The target is a pyridoxamine 5'-phosphate oxidase N-terminal domain-containing protein from an unclassified Chloroflexota bacterium, possibly just one domain of it.

Target sequence: MSDAEKREEFLKQGNVAVLATVDTKGRAHAAPIWYLYEGGQFIMATGRGSQKHKNVEAHPDVTLVVDDRTVPYYAVMARGRVEIGPRLTEEERTRMAVRYLGEELGRTYIARTQGENSVSIRLRPRKIIEYSGRAGRREGG

The site combines a helical face, including Tyr100, Leu101, Leu105, Tyr109 and Arg112, with strand and loop residues around Val16, Pro32, Trp34 and Arg69. The binder is a nanobody, numbered sequentially rather than by an antibody scheme.

Starting design: QVQLVESGGGLVQPGRSLRLSCAASGYTISNSQLAWYRQAPGKQRELVASILPNGLELYADSVKGRFTISRDNGKNTVYLQMNSLKPEDTAVYYCNVNHNGYWGQGTQVTVSS

Every structure here is predicted, and every verdict on binding is drawn from those predictions without any measurement. Each mutant is compared with the parent, the best design so far. Replacements are always in the binder.

Q: Binder Asn31 grazes target Pro32, and Ser50 grazes target Leu101 and Leu105. In CDR3, His99 hydrogen-bonds to the target's Gly14 backbone and rests against its Tyr100. What do N31F, S50T and H99N do together?

A: The mutant comes out ahead in the prediction and becomes the parent. Each new residue keeps its predecessor's contacts. Elsewhere, binder Gln1, Val2 and Gln33 gain contacts with target Tyr73, Arg69 and Val16, respectively, while some on the helical face lapse. The binder may sit a little differently, but no single replacement can take the credit.

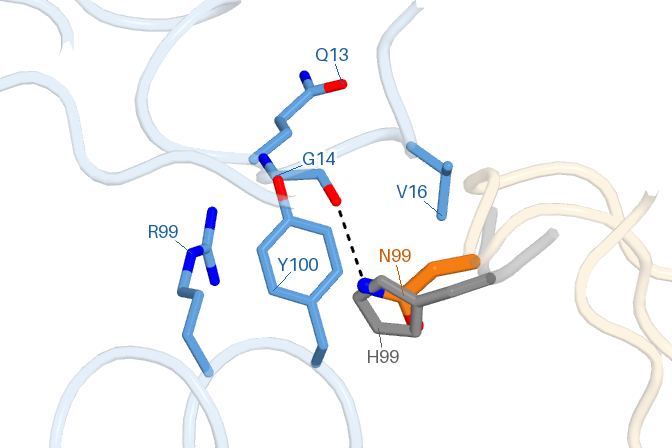
H99N near target Gly14, Val16 and Tyr100, with the old side chain gray, the new one orange and target residues blue. These views use one predicted model apiece and draw its polar contacts as dashes; the text follows the consensus of the predictions, so the two can differ.

Q: Gln33 in CDR1 touches target Val16 and hydrogen-bonds to Trp34 and the Tyr100 backbone. Leu52 in CDR2 lies against target Trp34 and Tyr109. How do Q33I and L52W fare?

A: They are predicted to weaken binding greatly, and the binder can no longer be placed reliably. Isoleucine cannot make glutamine's side-chain hydrogen bonds, and tryptophan may crowd the target's aromatic rings. Either could be responsible.

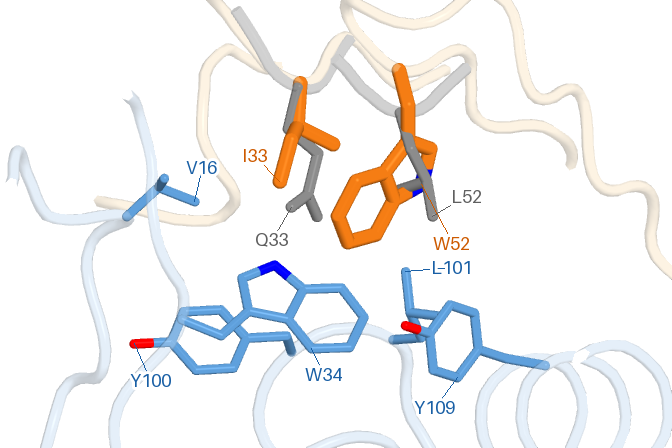
Q33I and L52W laid onto the parent's pose, near target Val16, Trp34, Tyr100 and Tyr109.

Q: In CDR2, Leu56 contacts target Tyr109, the Glu57 backbone hydrogen-bonds to target Arg112, and Tyr59 brushes target Leu105. What follows from L56F, E57D and Y59F?

A: This mutant falls far behind in the prediction. Yet those contacts all survive, and Phe56 also reaches Arg112, so the contacts leave the loss unexplained.

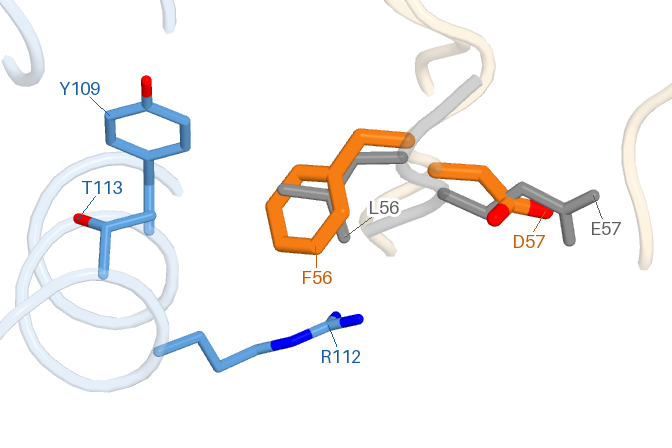
L56F and E57D beside target Tyr109, Arg112 and Thr113.

Q: Tyr102 in CDR3 leans on target Thr70. What happens with Y102V?

A: The replacement is predicted to boost binding and is carried forward. Val102 meets target Arg69, and binder Asn100 now lies against that arginine and hydrogen-bonds to the backbone of both Asp67 and Arg69. The smaller side chain probably lets CDR3 settle closer, outweighing lost contacts with target Tyr73 and Arg112.

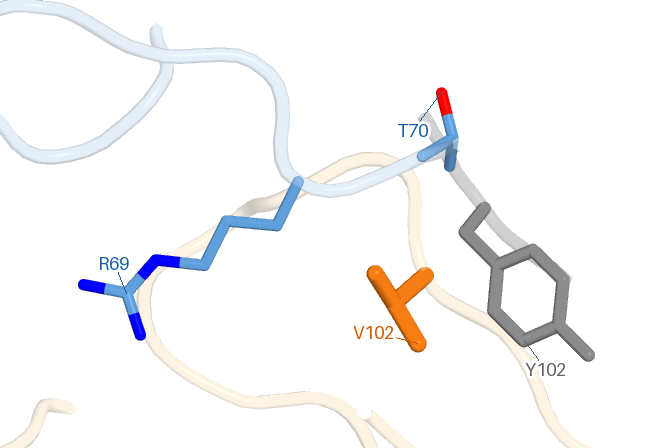
Y102V beside target Arg69 and Thr70.

Q: Leu58 in CDR2 covers target Leu105, Thr108 and Tyr109, while binder Asn100 bonds to the target backbone at Asp67 and Arg69. What about L58N with N100R?

A: The pair is predicted to be strongly deleterious, and no dependable pose emerges. Asparagine puts a polar group on a largely hydrophobic patch, while arginine brings length and positive charge next to target Arg69. Both are plausible causes.

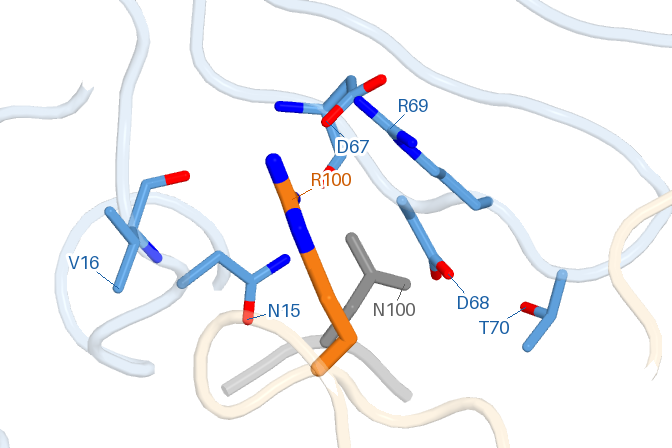
N100R laid onto the parent's pose, near target Asn15, Asp67, Asp68 and Arg69.

Q: Leu58 sits on that helical patch and Tyr59 skims target Leu105. Asn98 in CDR3 touches target Val16, and their backbones share a hydrogen bond. Where do L58P, Y59F and N98H lead?

A: Predicted binding is sharply diminished, and the binder's position becomes uncertain. Proline may distort the strand carrying it, and histidine may fit poorly against Val16, but these effects cannot be separated.

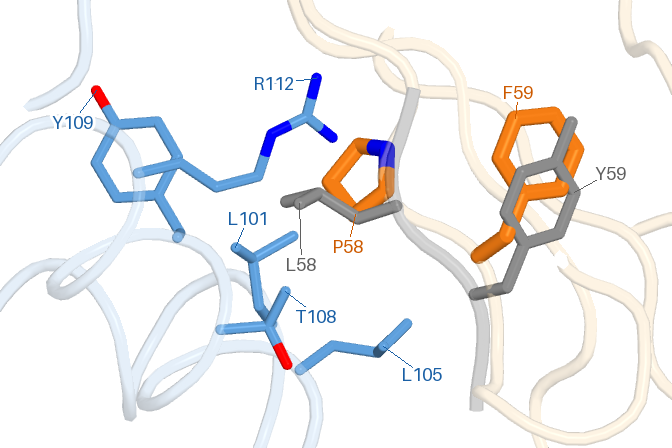
L58P and Y59F near target Leu101, Leu105, Thr108 and Tyr109.

Q: Tyr27 in CDR1 rests against target Arg69. What does Y27T do?

A: It is predicted to be neutral, so the parent stays. Thr27 hydrogen-bonds to Arg69, apparently an even trade for the ring's contact.

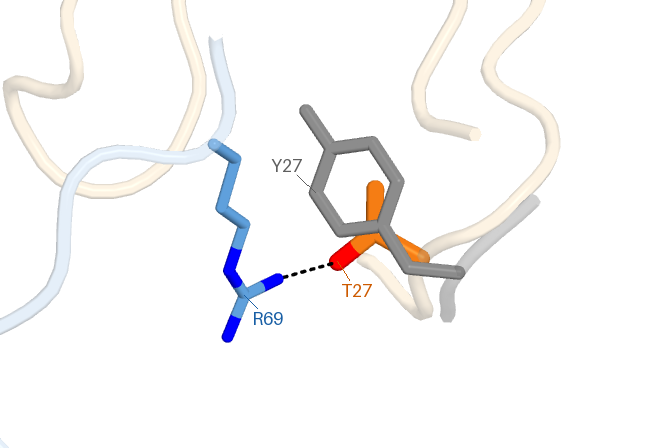
Y27T beside target Arg69.

Q: Binder Tyr27 and Val102 both touch target Arg69, and Asn99 bonds to the target's Gly14 backbone. How does a mutant with Y27R, N99V and V102T compare?

A: It comes out far behind in the prediction. Arg27 sits near the like charge of Arg69, Val99 loses the Gly14 bond, and Thr102 only skims Thr70. Binder Asn98 and Asn100 also lose their bonds to Val16 and Asp67, despite new CDR2 contacts with Arg112. Repulsion and a loosened CDR3 may both contribute.

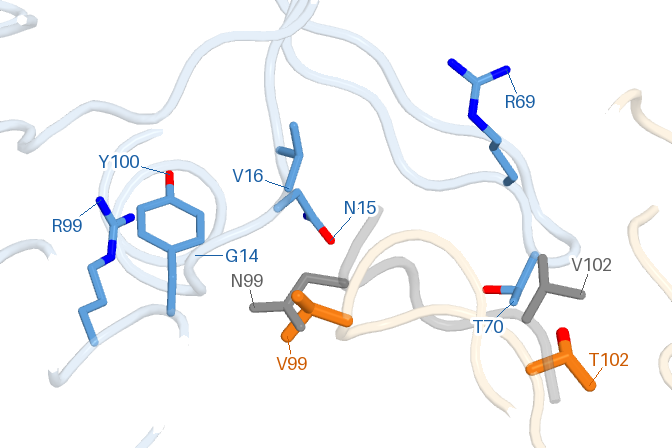
N99V and V102T near target Gly14, Val16, Arg69 and Thr70.

Q: Binder Asn99 hydrogen-bonds to the target backbone at Gly14, and Asn100 does so at Asp67 and Arg69. What is the effect of N99S and N100G?

A: A large weakening of binding is predicted. Those bonds vanish: Ser99 makes only glancing contacts around Gly14, and Gly100 just brushes Asn15. CDR2 again gains contacts with Arg112, to no avail. Serine may be too short to stand in for asparagine, and glycine has no side chain to offer.

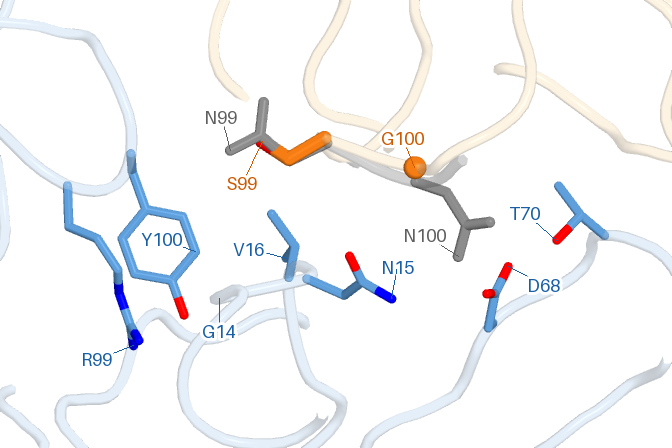
N99S and N100G near target Gly14, Asn15, Val16 and Asp68.

Q: Asn54 in CDR2 has no lasting contact with the target. Does N54S matter?

A: The prediction is essentially unchanged, and the parent is retained. Ser54 is no more engaged, as one might expect for an exchange of small polar residues outside the interface.

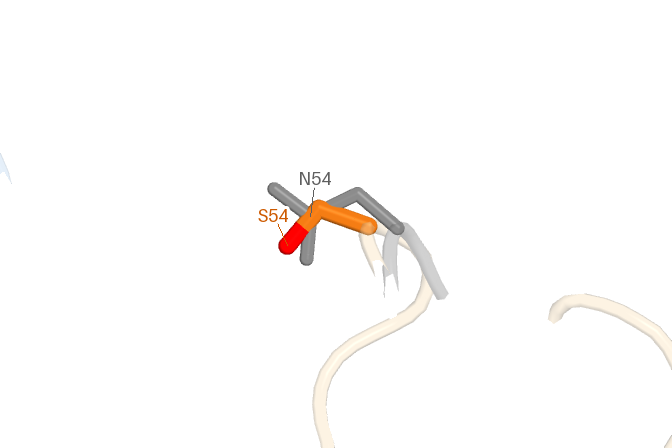
N54S, with no target residue close enough to be drawn.

Q: Binder Gln33 hydrogen-bonds to target Trp34 and touches Val16, where Asn98 also sits and pairs through its backbone. What comes of Q33S and N98D?

A: Together they are predicted to diminish binding severely, leaving no trustworthy pose. Serine may fall short of Trp34, and aspartate would place a charge against hydrophobic Val16. Their shares of the loss are unknown.

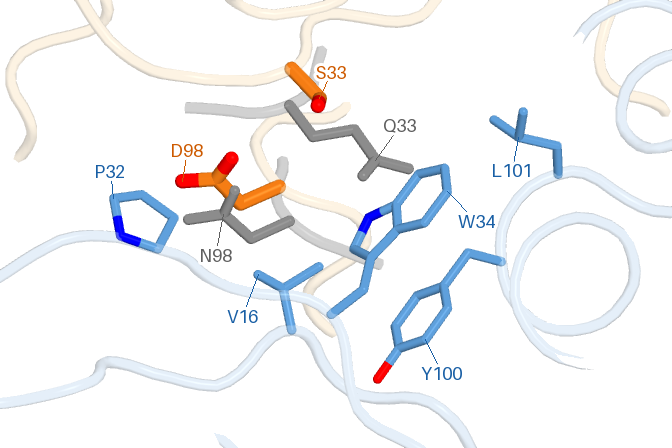
Q33S and N98D near target Val16, Pro32, Trp34 and Tyr100.

Q: Binder Leu56 lies on target Tyr109. What does L56F do by itself?

A: It is predicted to weaken binding and is dropped. Phe56 keeps Tyr109 and adds Arg112 and Thr113, while binder Glu57 and Leu58 also engage Arg112. A wider footprint therefore need not mean a better fit. The ring may nudge CDR2 out of position, though the contacts do not show this.

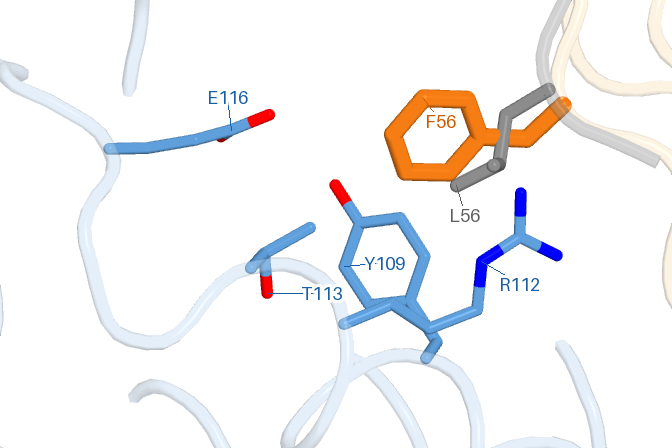
L56F beside target Tyr109, Arg112, Thr113 and Glu116.

Q: Binder Asn98 meets target Val16 through both close contact and a backbone hydrogen bond. How does N98V fare?

A: This single replacement is predicted to be highly deleterious, and the binder finds no convincing placement. Valine could in principle make the same backbone bond, so asparagine's shape and neutral amide probably help hold CDR3 in position. That would also fit the losses in the mutants carrying histidine or aspartate here.

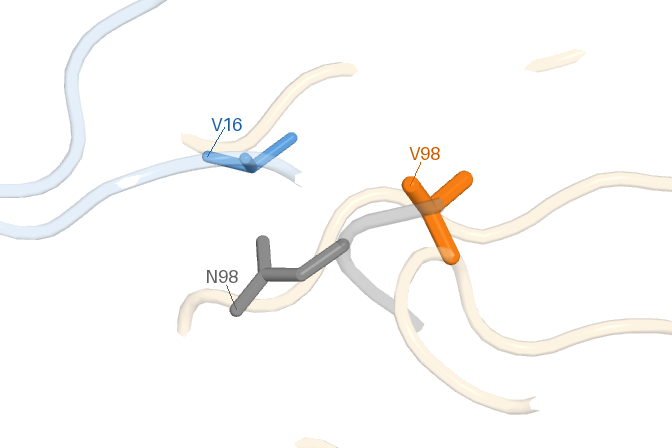
N98V beside target Val16.

Q: In the current parent, Glu57 only grazes target Arg112. What about E57W?

A: The mutant comes out behind in the prediction. Trp57 likewise only grazes Arg112, although binder Leu52 picks up target Leu101. A large hydrophobic ring with little to cover, replacing a charge complementary to arginine, may account for the loss.

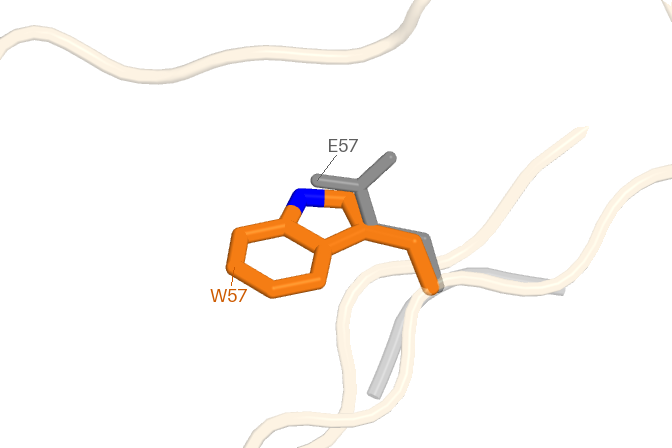
E57W, with no target residue close enough to be drawn.

Q: Tyr27 contacts target Arg69, and Phe31 lightly touches target Pro32. What do Y27T and F31N do together?

A: They are predicted to strengthen binding, and both are kept. Thr27 only brushes Arg69, while Asn31, the starting residue restored, now sits firmly against Pro32. Since Y27T alone is neutral in the same parent, F31N is the likelier source of the gain, perhaps because a smaller residue lets CDR1 approach more closely.

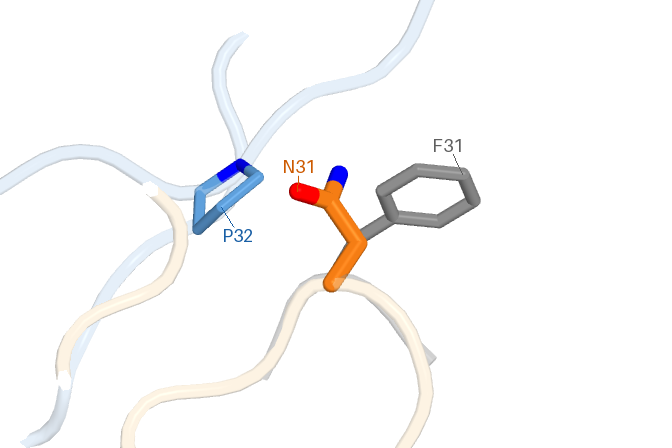
F31N beside target Pro32.

This mutant is the best overall. It differs from the start by Y27T, S50T, H99N and Y102V, comes out far ahead of it in the prediction, and has a confidently modelled interface.

Final design: QVQLVESGGGLVQPGRSLRLSCAASGTTISNSQLAWYRQAPGKQRELVATILPNGLELYADSVKGRFTISRDNGKNTVYLQMNSLKPEDTAVYYCNVNNNGVWGQGTQVTVSS

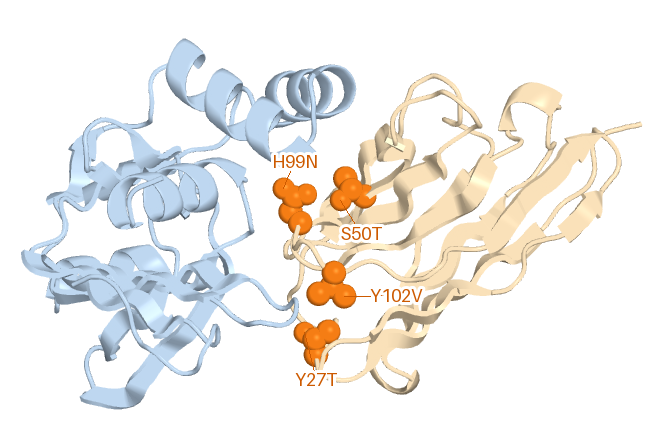
The final complex, with the target pale blue, the binder pale orange and side chains that differ from the start as orange spheres.

What, then, does this target want from a binder? Along its loops, the predictions favor compact, neutral polar residues in CDR3: Asn98 against target Val16, Asn99 bonding to the Gly14 backbone, and Asn100 to the backbone of Asp67 and Arg69. Beside them, valine is preferred to tyrosine at binder position 102. In CDR1, they favor Gln33 reaching target Trp34 and a small residue at position 31 against Pro32, while position 27 accepts tyrosine or threonine. On the helical face, the favored design uses Leu47, Leu52, Leu56 and Leu58 to cover target Leu101, Leu105 and Tyr109, though only Leu56 is tested alone.

The predictions argue against valine at binder position 98, phenylalanine at 56 and tryptophan at 57. Less directly, they argue against giving up Gln33, Leu58 or the CDR3 asparagines, and against positive charge near target Arg69. Extra contact with target Arg112 is no sign of progress, since it repeatedly appears in mutants predicted to bind more weakly.